The starting design is an 85-residue helical minibinder that sits against a mostly helical face of an anti-anti-sigma factor from Leptospira. Every structure and binding change here comes from a computational model, and none is measured.

Target: MVFNEKVYISLKLNDLTLEHEEFRIFLNSFLEKNPTCIVLDFSDIEVISSVSLGVLVSFANRVRSLGINVETVNVSNRLKQILKLVSLDRVFGTL

Starting binder: PSDEELLEEFKKALREYLKRHPHDNSPLARIVRFLLGEEDFDKLGDISDEDWEEFLDGLFDVFENGPEGIEKFLKKLEKEAEEEQ

Backbone model:
């Protein structure tokens, strides 16, 4: 059995059209890999709805409560501005 | 006005709201305290996806509608505070 220190979650546009429950289940499935760090990859994401962002915030909160680090990569400049404006930049690690 | 200017006006209004309602512990008020740097994110673990969505919808409305969005959000806070009685 191999433990992953970093588990990458590649967010796709289709994932952001999922309902709360389906998106939550998708994200939680990555915890089965026993990560020490979750890396959220935003390379395909330019815009995000309040629904999807709410789920991601709740996921990040739960992951951090388990002692798992949360990081983000490939965040567009536009999305960085949105996250900083809502004070969520520190939720998702260093942008 | 820029998004940053709107955010600063929003935060000012929210600080004034919390001074008038120091005992408001609704989910929305707790997230507002987080926005203002008065609450640690790690203390918000019981806040639901739906409550975060409600806050974010309101915040995005502020960016879209300016002062009218700010006033709408403040009314939402007052409504939630009354419902918690």

The binder's third helix supplies most of the interface. Its W52, L56, L59, F60 and F63 line a largely hydrophobic strip that includes target L53, V57, I82, L85 and V86, while its acidic D49, E50, E53 and D57 face the area around target H20, R24 and S50. From the first helix, L7 reaches target L85. From the second, F34 and L35 cover target V86 to L88, and F41 in the following loop rests against target V57, N61 and V91. This design is the initial baseline.

The first variant is F34W, which enlarges a ring lying against target S87 and L88. The predicted verdict is unchanged binding. Tryptophan touches the same residues, so its extra surface apparently finds little to do in this setting, and F34 stays.

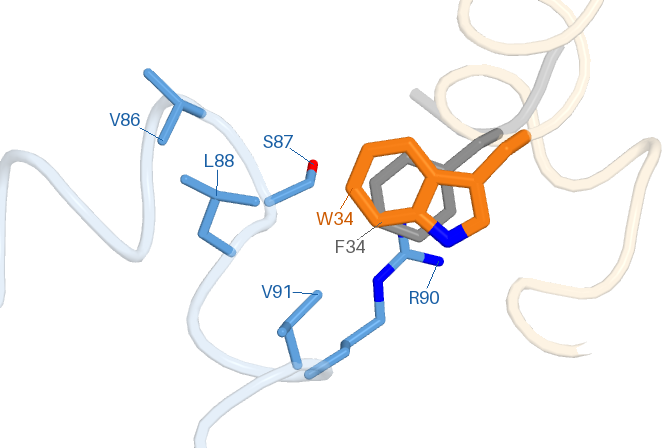
F34W beside target S87, L88 and R90, with the old side chain gray, the new one orange and target residues blue. In every panel, a dashed line is a polar contact in that particular model; the text goes by what most predictions agree on, which may be fewer bonds.

L56D puts a charge where leucine meets target S50 and L53. It yields a binder expected to grip the target as firmly as the baseline does. The aspartate touches target S49 and hydrogen-bonds to target S50 through both that residue's side chain and its backbone. The binder also adopts a different pose, however, so this is weak evidence that the original site accepts a charge. Leucine is retained.

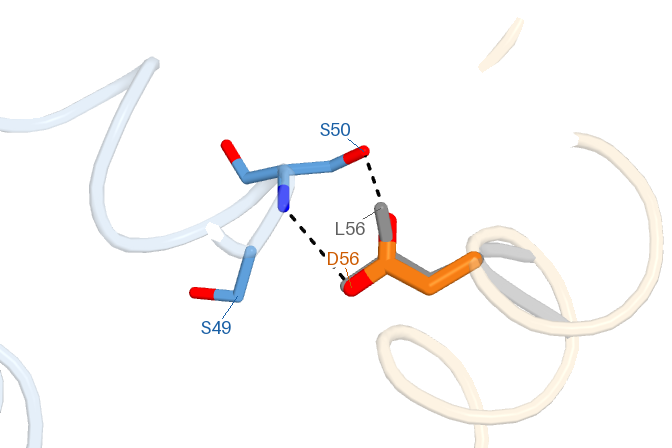
L56D near target S49 and S50, with the old binder superimposed on the new pose.

L56V shortens that same leucine next to target S50 and L53. It likely leaves complex formation unaffected. Valine contacts target L53, G54 and V57, and nearby binder residues gain some contacts while losing others. These trades may simply cancel, and the baseline stands.

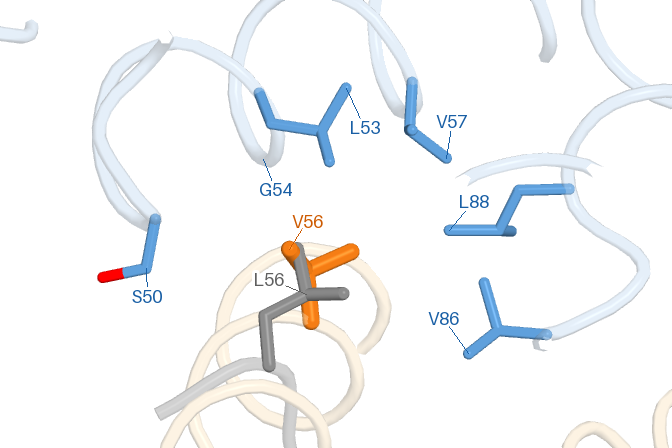
L56V among target S50, L53, G54 and V57.

E53A removes a glutamate that hydrogen-bonds to target H20 and lies along target S50 and V51. Set against the baseline, this variant is a stronger predicted binder. Alanine only grazes target S50, V51 and G54, so added contact does not explain the gain. Possibly the hydrogen bond never repays the cost of stripping water from a carboxylate this close to the target. E53A is carried forward.

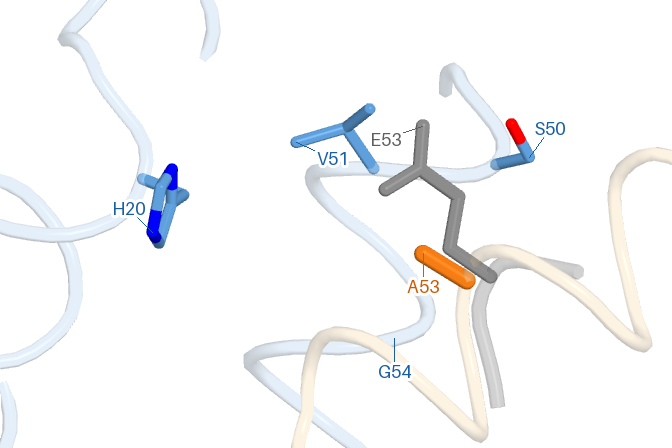
E53A with target H20, S50, V51 and G54.

E4K/L56I reverses a charge that skims target Q81 and L85 and reshapes the leucine touching target S50 and L53. The modelled interaction with the target is unaffected. K4 has no lasting partner, while I56 keeps the leucine's contacts and adds target L88. A peripheral replacement combined with a conservative one plausibly changes little, and neither is kept.

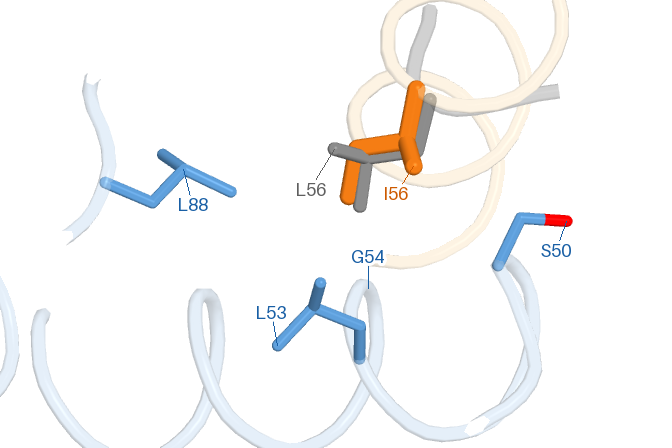
L56I against target S50, L53, G54 and L88.

D57Q neutralizes an aspartate that, in the current baseline, makes only glancing contact with target S50. When it is introduced, the computed complex is no different in strength. Glutamine's contact is just as faint, which suggests that the charge matters little here. D57 remains.

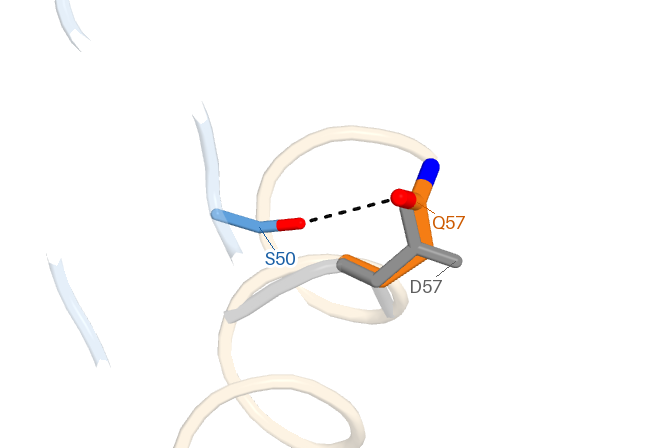
D57Q next to target S50.

E4Y puts an aromatic ring in place of the glutamate on the fringe of target Q81 and L85. The model's verdict is unchanged binding. Tyrosine finds no stable contact, and a backbone hydrogen bond from binder G45 to target N61 disappears without evident cost. As with lysine, position 4 seems too peripheral to contribute, so it stays glutamate.

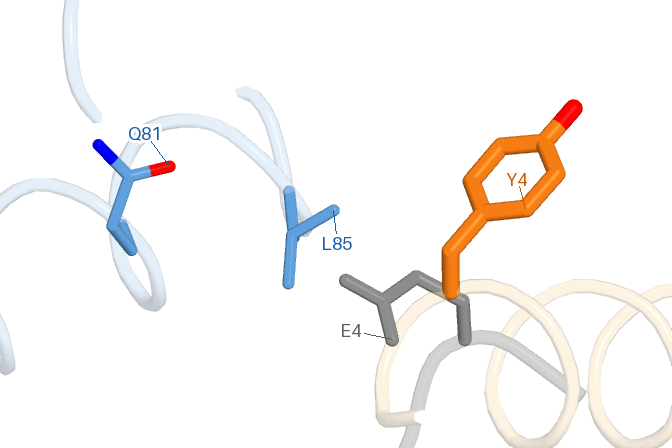
E4Y with target Q81 and L85.

D42K reverses the charge of a loop aspartate that forms a salt bridge with target R64. The resulting binder is predicted to grip less firmly than the baseline. Lysine makes no sustained contact, and the binder also loses contacts from F34 to target S87, F41 to target R64 and G45 to target N61. A positive charge facing the arginine probably pushes the loop away. D42 is kept.

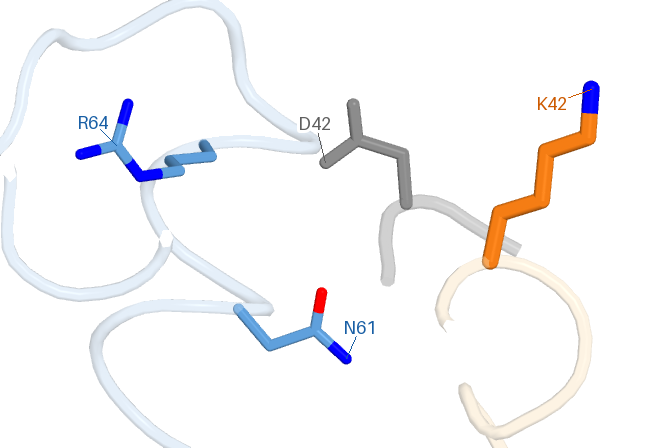
D42K near target N61 and R64.

D49L replaces an aspartate that pairs with target R24 and touches target V55. The prediction is that it disfavors complex formation. Leucine contacts target G54 and V55, but the salt bridge goes, as does the contact between binder W52 and target G54. A bulky nonpolar group may fit this partly polar edge poorly and disturb its neighbor. The variant is dropped.

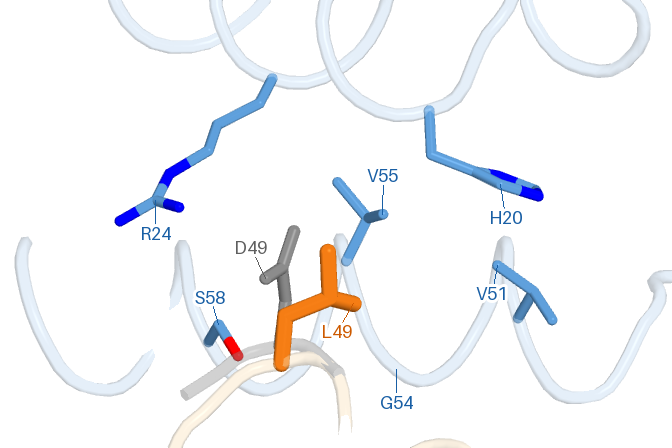
D49L with target H20, R24, G54 and V55.

F34V/I47L shrinks the ring against target S87 and L88 and alters a loop isoleucine that brushes target S58. Compared with the baseline, this variant is a weaker binder in the model. V34 scarcely reaches target R90, and L47 remains marginal. Binder F41 shifts toward target L88, giving up target V57, R64 and its hydrogen bond to N61. Losing the ring is a plausible cause, though the replacements are not tested separately. Neither is adopted.

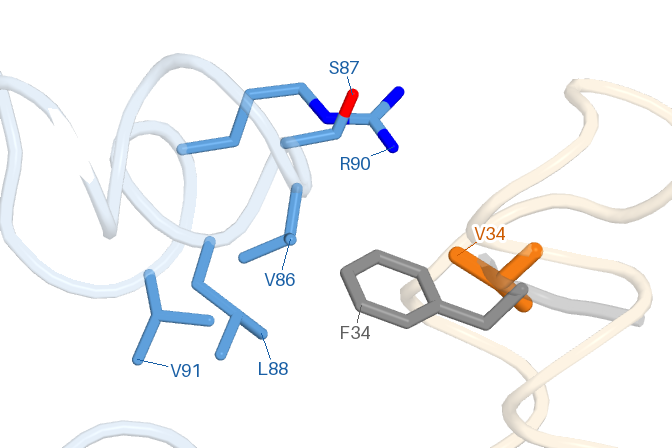
F34V beside target S87, L88 and R90.

L7M/D49S changes both the leucine on target L85 and the aspartate that engages target R24 and V55. The predicted interaction benefits. M7 spans target L85 and V86, while S49 keeps target V55 and hydrogen-bonds to target H20. The salt bridge is therefore dispensable in this combination. Given the D49L result, a small polar residue may be what suits position 49, although methionine could account for some or all of the gain. Both join the baseline.

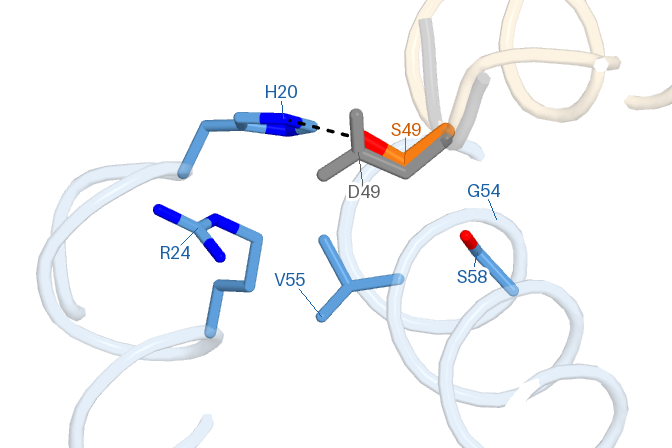
D49S with target H20, R24, V55 and S58.

F34W now returns on the L7M/D49S/E53A background, where phenylalanine still lies against target S87 and L88. With it introduced, the modelled complex is tighter. W34 contacts target S87, R90 and V91, and the backbones of binder W34 and L35 both hydrogen-bond to target R90. Elsewhere, binder D3 takes over target L85 from M7, L56 trades target S50 for V86, and D42 loses its salt bridge. The intervening replacements seem to let the larger ring settle differently, which is why a neutral replacement can deserve a second try. W34 is carried forward.

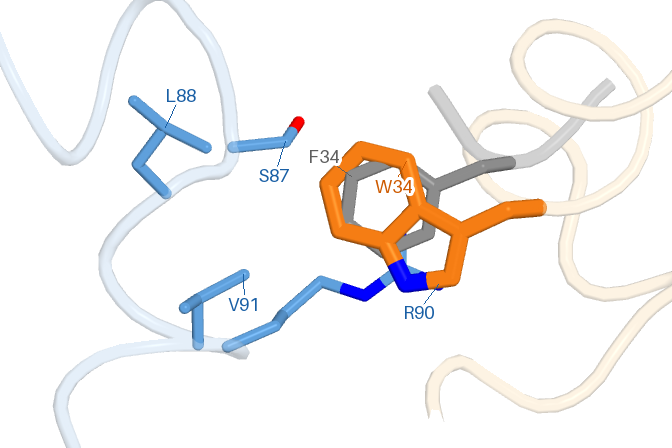
F34W with target S87, L88, R90 and V91.

W34H puts a smaller, more polar ring where tryptophan covers target S87, R90 and V91. The computed verdict is sharply reduced binding. Histidine offers only a hydrogen bond to the backbone of target S87, and the backbone bonds to target R90 vanish. The binder's D42 salt bridge returns without rescuing it. Together with the valine result, this suggests a need for a large hydrophobic ring, so W34 stays.

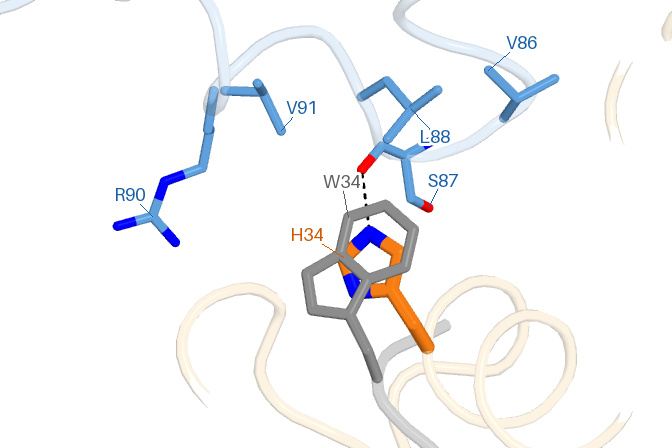
W34H near target S87, R90 and V91.

L56F enlarges a leucine now seated against target L53, V86 and L88. It gives a binder expected to hold on just as firmly as the baseline. Phenylalanine adds target S50, G54 and V57, and binder D42 regains its salt bridge, but binder D57 loses a hydrogen bond to target S50. The cost of accommodating the ring may offset its wider contact. L56 remains.

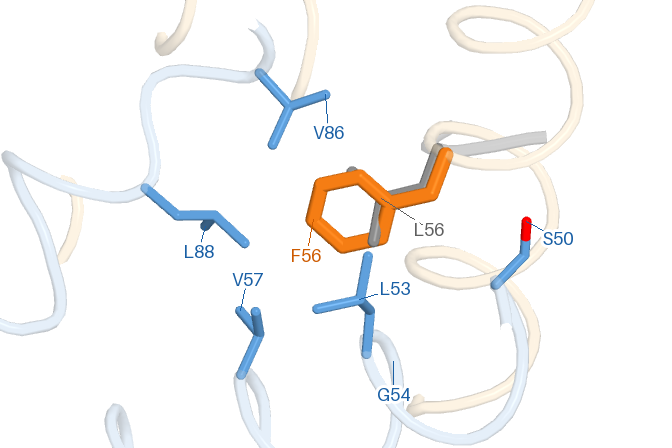
L56F among target L53, G54, V57, V86 and L88.

G37W/S48T changes two loop residues, a glycine just within reach of target R90 and a serine lightly touching target S58. The pair likely favors complex formation. W37 lies against target R90, while T48 stays marginal. The backbone of binder S49 gains a hydrogen bond to target S58, although contacts from F41 to target R64 and G45 to target N61 lapse. Tryptophan's broad face suits arginine, an appealing explanation, but threonine could also help by adjusting the start of the third helix. Both are kept.

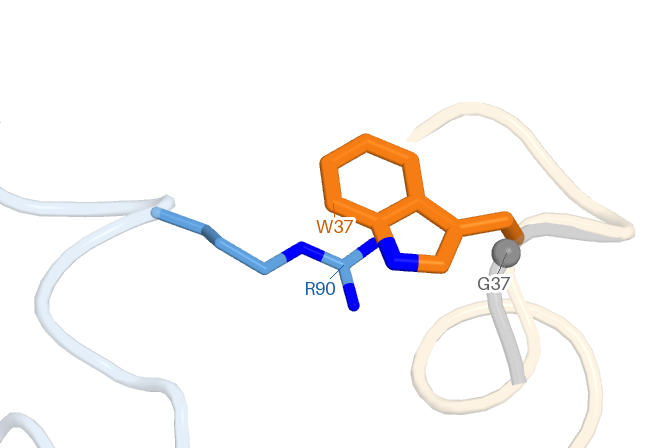
G37W beside target R90.

L56F/A81K combines phenylalanine at the leucine contacting target L53, V86 and L88 with lysine at a fourth-helix alanine that has no regular target partner. Set against the baseline, the variant is predicted to be an equivalent binder. F56 again broadens its contacts, and K81 stays out of the interface. Extra bulk at position 56 appears to buy nothing, and the baseline holds.

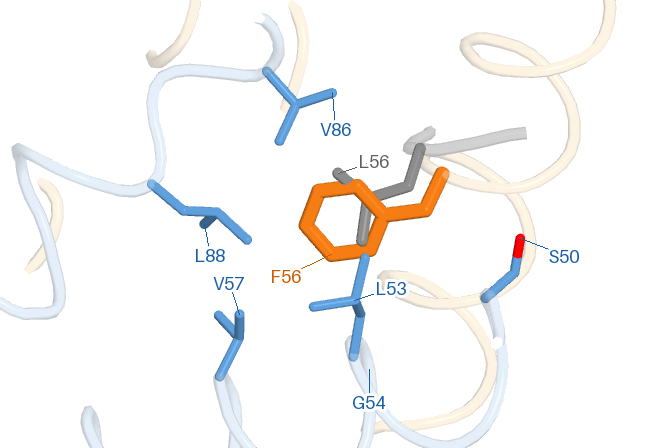
L56F with target S50, L53, V57, V86 and L88.

E39I replaces a loop glutamate that has no persistent contact with the target. The modelled interaction suffers badly. Isoleucine only skims target R90, while binder F41 loses target V57 and its backbone hydrogen bond to target N61. Binder S49 also loses its bond to target S58. The effect looks indirect: a branched hydrophobic residue may reshape the loop that positions F41. E39 is retained.

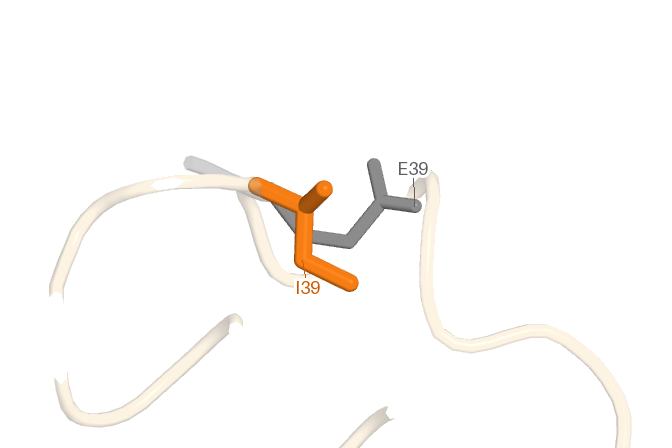
E39I, with no target residue close enough to be drawn.

S49E/A53I enlarges the serine that engages target V55 and S58 and the alanine that grazes target S50, V51 and G54. When both are introduced, the predicted complex is weaker. This happens even though E49 forms a salt bridge with target R24 and I53 contacts target V51. Binder L56 shifts from target V86 toward S50, hinting that added bulk changes how the helix sits. Neither replacement can be blamed alone, and both are discarded.

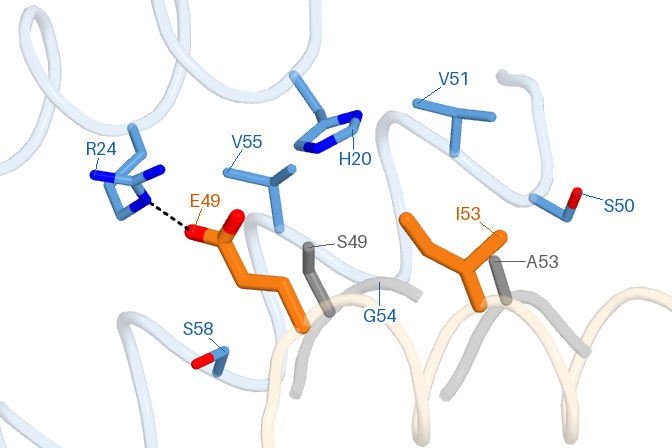
S49E/A53I with target H20, R24, V51 and V55.

E39I/L56F pairs replacements at the noncontacting loop glutamate and the leucine against target L53, V86 and L88. The predicted verdict is greatly reduced binding. F56 spreads across target S50, L53, G54, V57 and L88, I39 hardly touches target R90, and binder F41 again loses its hydrogen bond to target N61. Since E39I is comparably damaging alone and L56F is otherwise neutral, the loop replacement is the probable cause. The pair is not kept.

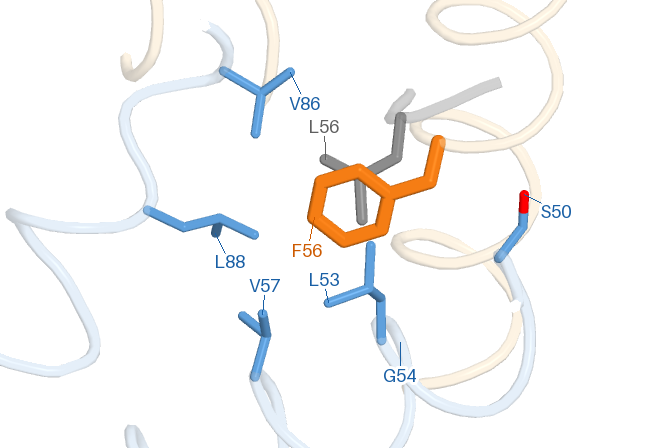
L56F near target S50, L53, G54, V57 and L88.

The best design overall is L7M/F34W/G37W/S48T/D49S/E53A. It is predicted to bind far better than the starting design, and its interface is modelled with confidence.

Final binder: PSDEELMEEFKKALREYLKRHPHDNSPLARIVRWLLWEEDFDKLGDITSEDWAEFLDGLFDVFENGPEGIEKFLKKLEKEAEEEQ

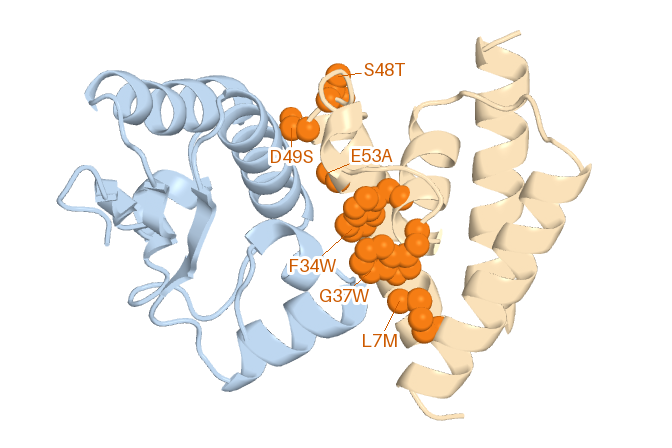
The final complex, with the target pale blue, the binder pale orange and side chains that differ from the start as orange spheres.

For this target, the predictions favor a hydrophobic helix face, with binder W52, L56, L59, F60 and F63 covering target L53, G54, V57, I82, L85, V86 and L88. Position 56 accepts several hydrophobic shapes, and none improves on leucine. Beside that core, the predictions prefer small residues: alanine at binder position 53 and, with less certainty, serine at 49. Binder E50 and D57 supply flanking hydrogen bonds to target H20 and S50.

The other favored patch surrounds target R90. It takes a large aromatic at binder position 34, preferably tryptophan in this background, along with backbone hydrogen bonds from positions 34 and 35 and probably another tryptophan at 37. Binder F41 should stay against target V57 and V91, its backbone bonded to target N61. The replacements to avoid, as modelled, are a smaller or more polar side chain at 34, isoleucine at 39, lysine at 42 facing target R64, and added bulk at 49, alone or together with 53, even when it creates a salt bridge.